Designing a nanobody against a viral metagenome methyltransferase, one round at a time

The target is a methyltransferase whose sequence comes from a viral metagenome, and the chain shown may be only one domain of it. Methyltransferases move a methyl group from a donor molecule onto a substrate.

Target sequence: MPVHRYIWWLPRPRKCKYPGGFPLHFEKKLLSLLRIAPGEVCQPFAGMCEYGLRIDVRREVKPDIIADAHHLPVKDNIFQLTLLDPPYSDDYSKELFGTGKVHPSQYNKEAVRITKPGGFVVLYHYYLPERIKDTKWYAIIALITRQYHRARIVSIFRKLKLIISLEQFLPGKKE

The site combined greasy and charged surface. Strand residues L53, I65 and I66 offered hydrophobic side chains, as did P63, P73, V74 and F79 in the loops. Among them sat charged residues: D64 in a loop, R54 in a strand and R59 in a helix.

The binder is a nanobody, a single antibody domain that reaches its target mainly through three loops, CDR1, CDR2 and CDR3. Residues are numbered sequentially along each chain, so the numbers may differ from those of antibody numbering schemes.

Starting nanobody: EVQLVESGGGLVQAGGSLRLSCVASGITISNSRLAWYRQPPGNERDWVATIIFSATFDADSVKGRFTVSRDNAKNTLYLQMNSLEPEDTATYYCWDPRNDIWGQGTLVTVSS

Modelled complex:
């Protein structure tokens, strides 16, 4: 399967006062890799991240939109990149969402919906996920922050272009 | 100190239009990330529209009928509301997420 593969060594901030941050320079490096401007990005689990349209259920992280990633209030096909950093299953997500579980099929579906055809859906997680419906694999990054500790898998999917279902049985043609 | 003051609400017939205003003080609105929210009776506040520099975003629920804009000379954010429906009845709020400042709201009532 011709999927781009990377290993990135990015340090963690020595003293991070904000919850749920990425390693230093992760967002800039990701956007540079994919050639995407910060204004074309949505983050449905934004936390304290500064790039793109910031969405989170927690008012205290001061998102642009207070909303649930399972039911995003934004329109279809808006962003070149949707970046997902959901609560990890090992933590059971209660701290980020209070009492509810995180449902990957639901937030993945929403991420694909709001992403432009040919745009990217990126999942930042501990595990290598299954391919997201209506996307294809583009790249995988093994992200290492320190020795002897957990790596992250950054899974990069490309949303299928707007193709009528009949065209899906024929090799795709750009519109 | 940052203050946001909404105005322009009122009673309007279904199909009508209103323009809401949010006058800001203590910030320069051209450099700000600002939003409109609404709270329907008995419900939570819902996002309506956001302006971030030159970019605007609107909620799927308003179906393209609302337009957010600003007048930098008047330091004022606007929400142009067209083709109003009874479901649009709510108190409308202006929000500055960076400072976590809300206005006091302006009531819009859409009668059928």
């Amino acid at each position: 399967m011709p999927v781009h593969r990377y290993i990135w060594w990015l340090p963690r901030p020595r003293k991070c006062k904000y919850p749920g941050g990425f390693p230093l320079h992760f967002e800039k490096k990701l956007l540079s890799l994919l050639r995407i401007a910060p204004g074309e990005v949505c983050q449905p689990f934004a936390g304290m991240c500064e790039y793109g349209l910031r969405i989170d259920v927690r008012r205290e992280v001061k998102p642009d939109i207070i909303a649930d990633a399972h039911h995003l209030p934004v329109k279809d096909n808006i962003f070149q990149l949707t970046l997902l950093d959901p609560p990890y299953s090992d933590d059971y997500s209660k701290e980020l969402f209070g009492t509810g579980k995180v449902h990957p099929s639901q937030y993945n579906k929403e991420a694909v919906r709001i992403t432009k055809p040919g745009g990217f859906v990126v999942l930042y997680h501990y595990y290598l996920p299954e391919r997201i419906k209506d996307t294809k694999w583009y790249a995988i990054i093994a992200l290492i922050t320190r020795q002897y500790h957990r790596a992250r898998i950054v899974s990069i999917f490309r949303k299928l272009k707007l193709i009528i279902s009949l065209e899906q049985f024929l090799p795709g043609k750009k519109e | 100190e940052v203050q946001l003051v909404e105005s322009g609400g009122g009673l309007v017939q279904a199909g009508g239009s209103l323009r809401l205003s949010c006058v800001a003080s203590g910030i320069t609105i051209s450099n700000s990330r600002l939003a409109w929210y609404r709270q329907p009776p008995g419900n939570e506040r819902d996002w309506v529209a956001t302006i971030i520099f030159s970019a605007t975003f609107d909620a799927d629920s308003v179906k393209g009928r609302f337009t957010v804009s600003r007048d930098n000379a008047k330091n004022t954010l606007y929400l142009q509301m067209n083709s109003l429906e009874p479901e649009d009845t709510a108190t409308y709020y202006c929000w500055d997420p960076r400072n976590d400042i809300w206005g006091q709201g302006t009531l819009v009532t859409v009668s059928s």

In the starting model, the binder's R33 in CDR1 formed a salt bridge with the target's D64 and hydrogen-bonded to the backbone of G52. Binder W47, in the framework, lay against I65, P73 and V74, while F57 in CDR2 covered L53 and F79. In CDR3, W95 rested on P63 and I66, and D100 paired with R59. Binder D58 formed a salt bridge with the target's K75.

Every structure and every verdict on binding below was computed, not measured at the bench, so whether any of these nanobodies really binds is unknown. Each round tested a change on the best design so far, called the reference.

The first round tried P97K in CDR3. The proline made only light contact with the target's K62, P63 and D64. The lysine variant scored far below the reference, which stayed unchanged. No trustworthy placement emerged, so there were no new contacts to read. One plausible reason is that a positive charge was poorly suited to a spot beside K62.

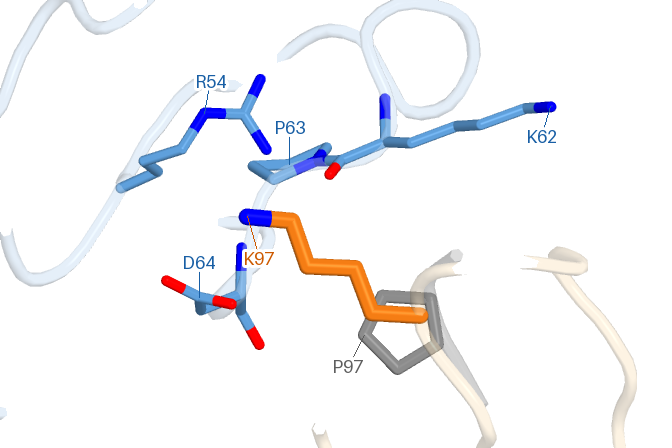
P97K, with the variant laid onto the earlier design's pose: old side chain gray, new one orange, and target residues R54, K62, P63 and D64 blue. In every panel, a dashed line is a polar contact in that particular model; the text counts only contacts that most of the models share.

Next came R33K in CDR1, replacing the arginine that bridged to D64 and bonded to the backbone of G52. Lysine is also positively charged, yet the predicted loss was large and the reference was kept. The model could not settle on a reliable pose. Charge alone was apparently not enough; arginine's broader, flat head can hydrogen-bond with more partners at once, which may be what lysine lacked.

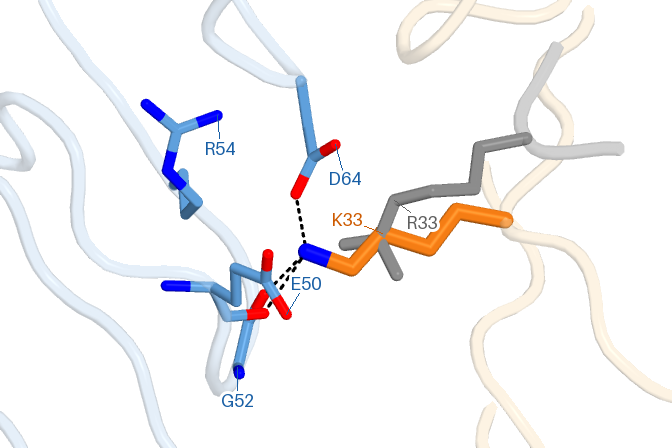
R33K beside target residues E50, G52, R54 and D64.

The third round turned to CDR2 with T50Q. Threonine 50 brushed against the target's D64 and I65. By the score, glutamine was greatly inferior, and the reference stood. Here too the prediction gave no dependable arrangement. Glutamine is longer than threonine, and the extra bulk may have been hard to fit there.

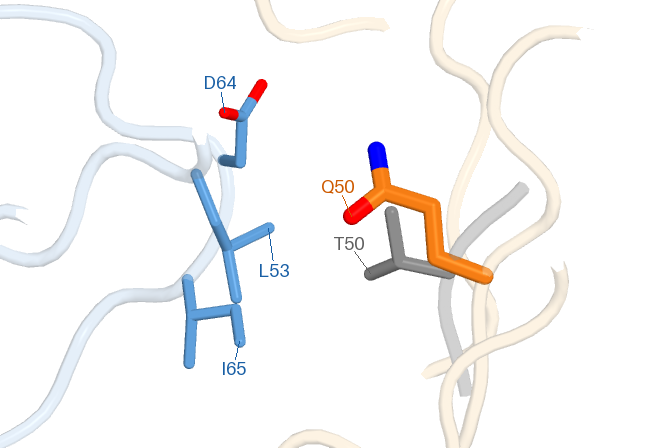
T50Q, laid onto the earlier design's pose, with target residues L53, D64 and I65.

F57L, also in CDR2, exchanged one greasy side chain for another. The phenylalanine had covered the target's L53 and F79. This substitution ranked level with the reference, so it was not carried forward. Leucine still lay against L53 but no longer reached F79. Hydrophobic character was probably the larger part of what this position supplied, since losing the aromatic ring made no clear difference.

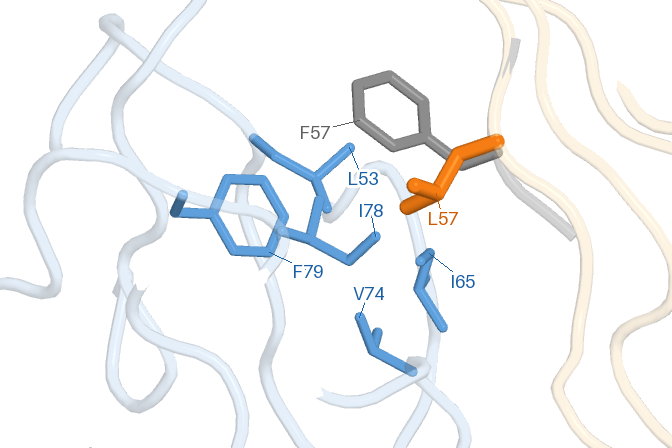
F57L near target residues L53, I65, V74, I78 and F79.

The following round placed a long charged residue where there had been a small one: A55K in CDR2. Alanine 55 had no steady contact with the target. The modelled interaction got stronger, and A55K entered the reference. The lysine lay along G39 and formed a salt bridge with the target's E40. Opposite charges attract, which offers a simple reason for the predicted gain.

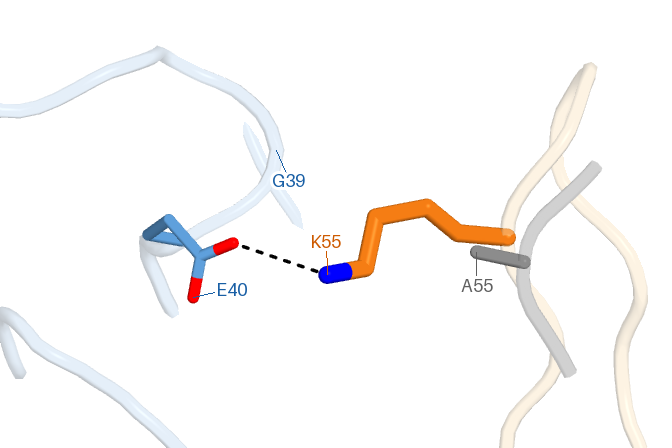
A55K with target residues G39 and E40.

A double substitution in CDR3 followed, P97E+R98D. Proline 97 still touched K62, P63 and D64 only lightly. Its neighbor R98 did more: it formed a salt bridge with the target's E50, and its backbone hydrogen-bonded to K62, although its positive charge also sat near that of R54. The pair ranked far lower than the reference and was dropped. No confident model was available to show what replaced those contacts. R98D put a negative charge where a positive one had faced E50, a likely cost, but the round cannot divide the blame between the substitutions.

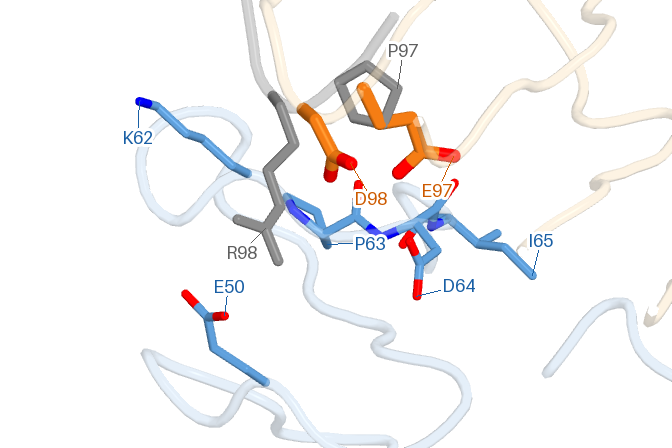
P97E+R98D, laid onto the earlier design's pose, with target residues E50, K62, P63, D64 and I65.

I52A then trimmed a CDR2 side chain that had been in use, since isoleucine 52 lay against the target's L53 and D64. The alanine variant was superior by the score and became the reference, now carrying A55K and I52A. Alanine 52 itself made no steady contact. Instead, the neighboring F53 came to rest on P38, G39 and G52, while K55 gave up its packing against G39. The smaller residue may have left room for F53 to settle, a reminder that a substitution can act through its neighbors.

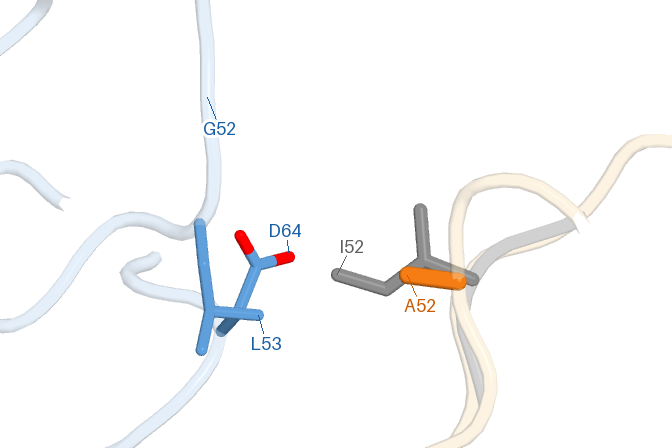
I52A near target residues G52, L53 and D64.

K55N revisited the position filled by A55K. In the reference, K55 hydrogen-bonded to the backbone of the target's G39. Asparagine sent the ranking down sharply, and lysine was retained. Yet N55 made the same hydrogen bond, so the listed contacts do not account for the size of the drop. Asparagine is shorter and uncharged, and losing a positive charge near E40 may have contributed.

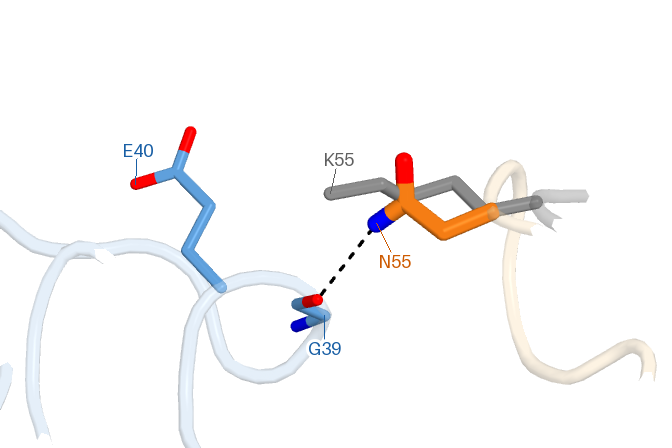
K55N with target residues G39 and E40.

The next round removed the aromatic ring at the neighboring position with F53A. Phenylalanine 53 had been resting on the target's P38, G39 and G52. A weaker modelled interaction resulted, and the reference held. Alanine 53 had no steady contact. Elsewhere, R33 lost its hydrogen bond to the backbone of E50, and binder W102 came away from R59. The likeliest reason is the loss of the hydrophobic surface that the ring had provided.

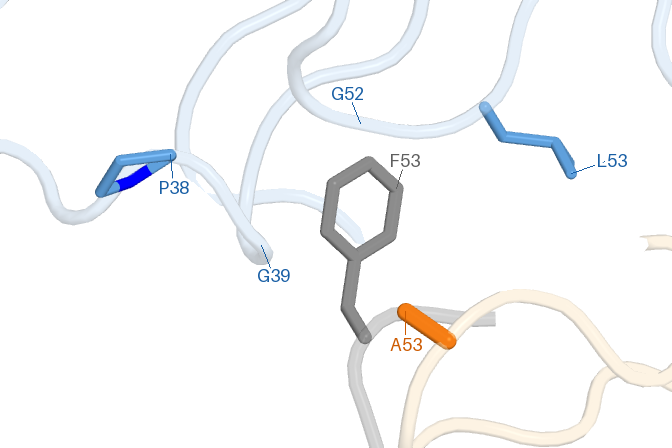
F53A near target residues P38, G39, G52 and L53.

F53Y asked a subtler question at the same place, keeping the ring over P38, G39 and G52 but adding a hydroxyl group. It scored neither clearly above nor clearly below the reference, which was left as it was. Tyrosine kept the packing and added a hydrogen bond to the backbone of G52, while R33 lost its bond to the backbone of E50. That gain and that loss may roughly have offset each other.

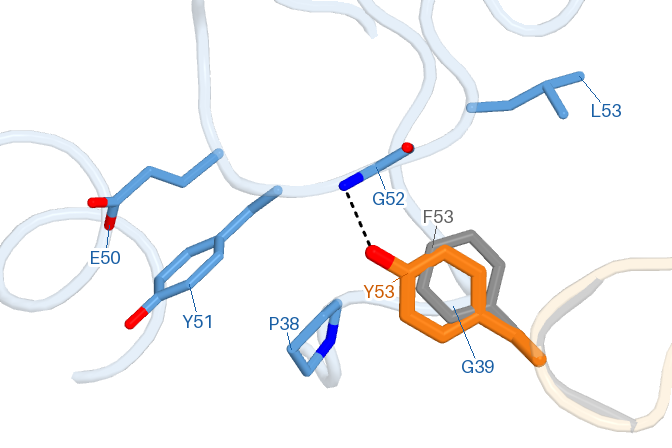
F53Y with target residues P38, G39, E50, Y51, G52 and L53.

Attention returned to CDR1 with R33I. In the current reference, R33 hydrogen-bonded to the backbone of the target's E50 and G52 and kept its salt bridge with D64. The isoleucine variant ranked lower and was set aside. I33 still lay against D64, but the arginine's polar contacts were gone. The whole pose shifted: F53 left P38 for L53, and W47 lost V74. A greasy side chain cannot pair with an acid, which probably explains part of the predicted loss.

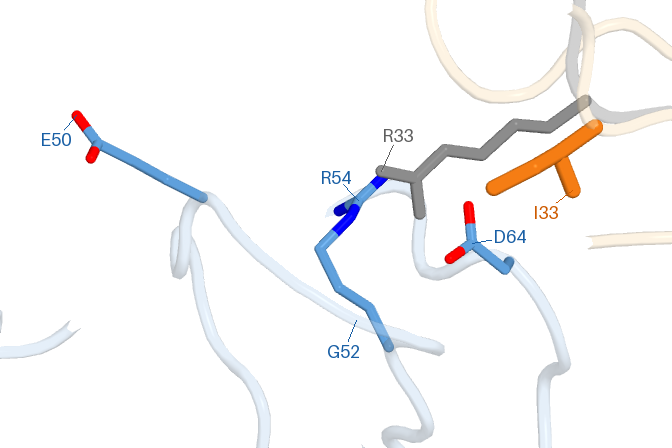
R33I with target residues E50, G52, R54 and D64.

W95I replaced the CDR3 tryptophan that covered the target's P63 and I66. By the score this was inferior, and W95 stayed. I95 made no steady contact. Some compensation appeared, with T50 hydrogen-bonding to the backbone of D64 and K55 reaching I78, but W47 lost V74 and F57 lost I78. Isoleucine is much smaller than tryptophan and probably could not cover the same surface.

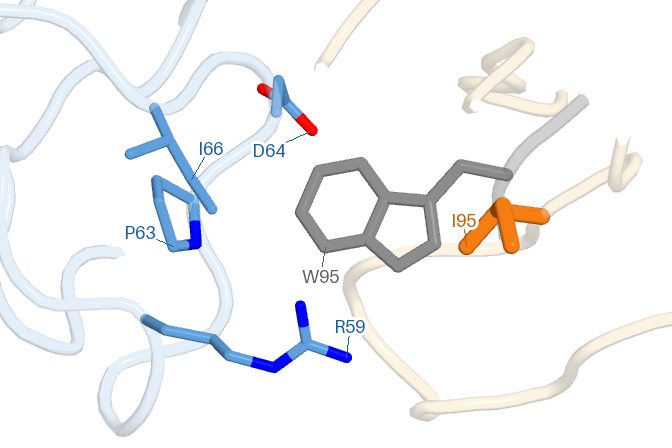
W95I near target residues R59, P63, D64 and I66.

The pair R33K+D58T tested lysine at position 33 again, this time in the improved background. R33 had the contacts just described, and D58 in CDR2 formed a salt bridge with the target's K75. The double variant scored below the reference and was not adopted. K33 retained the salt bridge with D64 and the hydrogen bond to the backbone of G52, but not the one to E50; T58 only grazed P73. Both the missing bond to E50 and the lost pairing with K75 could have contributed, and this round cannot separate them.

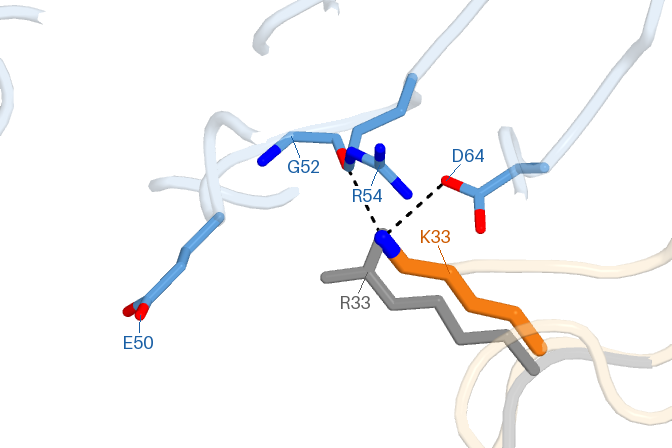
R33K, from the pair R33K+D58T, with target residues E50, G52, R54 and D64.

A35Q introduced a larger, polar side chain in CDR1, where alanine 35 had only skimmed the target's D64. The outcome was a predicted loss, so alanine remained. This was surprising at first sight, because Q35 hydrogen-bonded to the backbone of P63 and D64. Meanwhile R33 lost its bond to E50, Y37 its bond to I66, and W47 its packing on V74. New hydrogen bonds did not make up for the change, perhaps because the bulkier residue disturbed its surroundings.

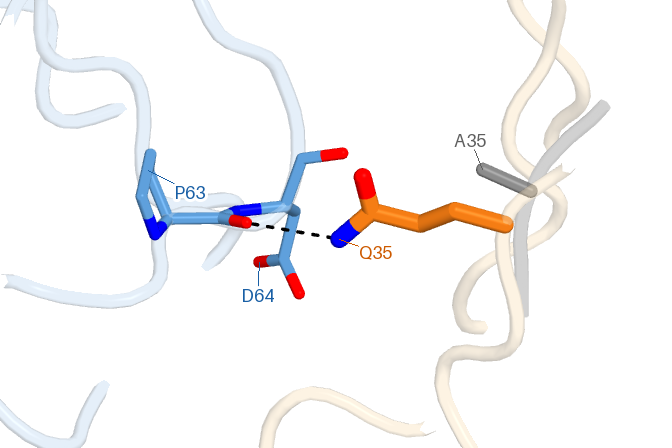
A35Q with target residues P63 and D64.

With R33Y, an aromatic residue took the place of the arginine that held E50, G52 and D64. The variant fell far below the reference, which did not change. No pose could be trusted, so the contacts offer no explanation. Tyrosine has no positive charge to pair with D64, and that may be a large part of the problem.

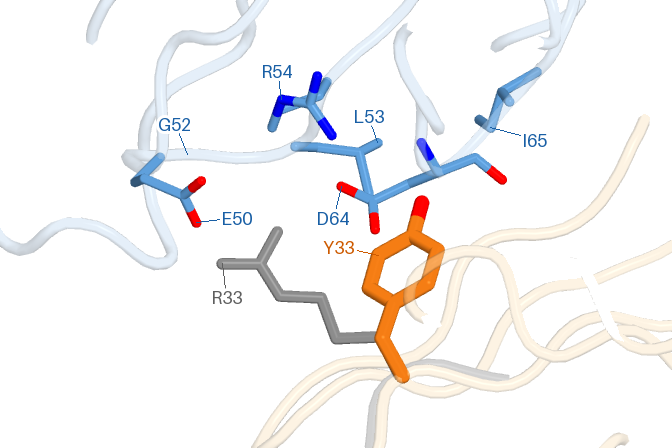
R33Y, laid onto the earlier design's pose, with target residues E50, G52, L53, R54, D64 and I65.

Another round joined two tyrosines, D58Y+P97Y. Aspartate 58 had its salt bridge with the target's K75, and proline 97 its light contacts with K62, P63 and D64. Together they ranked higher than the reference, and both were carried forward. Y97 hydrogen-bonded to R54 and lay against D64, whereas Y58 only skimmed P73 and the salt bridge with K75 was lost. The pose also shifted, with T50 gaining a hydrogen bond to the backbone of D64 and W47 losing V74. Tyrosine can both pack and hydrogen-bond, which suits the contacts at 97, but the two substitutions were never tested apart.

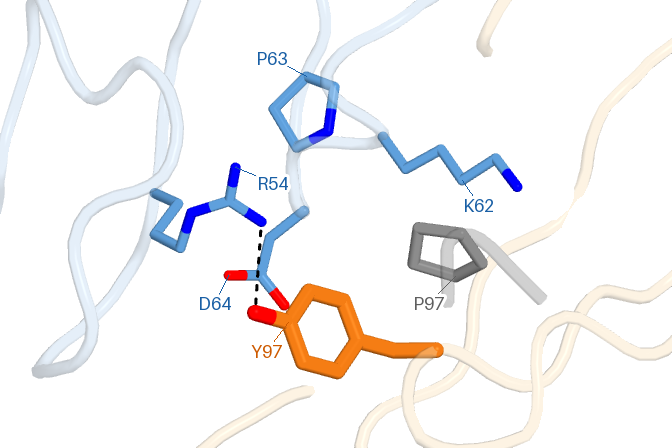
P97Y, from the pair D58Y+P97Y, with target residues R54, K62, P63 and D64.

That design was the overall best, carrying I52A, A55K, D58Y and P97Y, and it ranked far higher than the starting nanobody. In its confident model, K55 bridged to E40, and D100 now paired with K62 instead of R59.

Final nanobody: EVQLVESGGGLVQAGGSLRLSCVASGITISNSRLAWYRQPPGNERDWVATIAFSKTFYADSVKGRFTVSRDNAKNTLYLQMNSLEPEDTATYYCWDYRNDIWGQGTLVTVSS

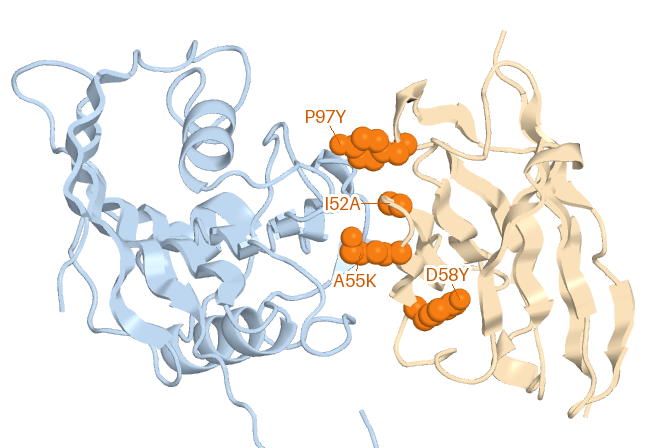
The whole final complex, with the target pale blue, the binder pale orange, and the side chains that differ from the start shown as orange spheres.

What, then, did the predictions favor against this target? At position 33 they favored arginine, facing D64 and the backbone of G52. Isoleucine and tyrosine ranked lower, as did lysine, both alone and alongside D58T. At 55 they favored lysine, near G39 and E40, over alanine or asparagine. Position 53 called for an aromatic ring over the loop residues G39 and G52; phenylalanine and tyrosine served equally, and alanine did not. Position 95 favored the broad tryptophan over isoleucine, and 57 accepted either phenylalanine or leucine against L53.

Small residues did better at some places: alanine at 52 over isoleucine, alanine at 35 over glutamine, and threonine at 50 over glutamine. At 97, tyrosine looked promising beside R54 and D64, though it shares its credit with D58Y. Lysine there did badly, and glutamate failed only in company with R98D, so the separate roles of 58 and 98 remain open. The predictions advise against giving up the positive charge at 33 or 55, stripping the rings from 53 or 95, or adding bulk at 35 or 50 simply to gain a hydrogen bond.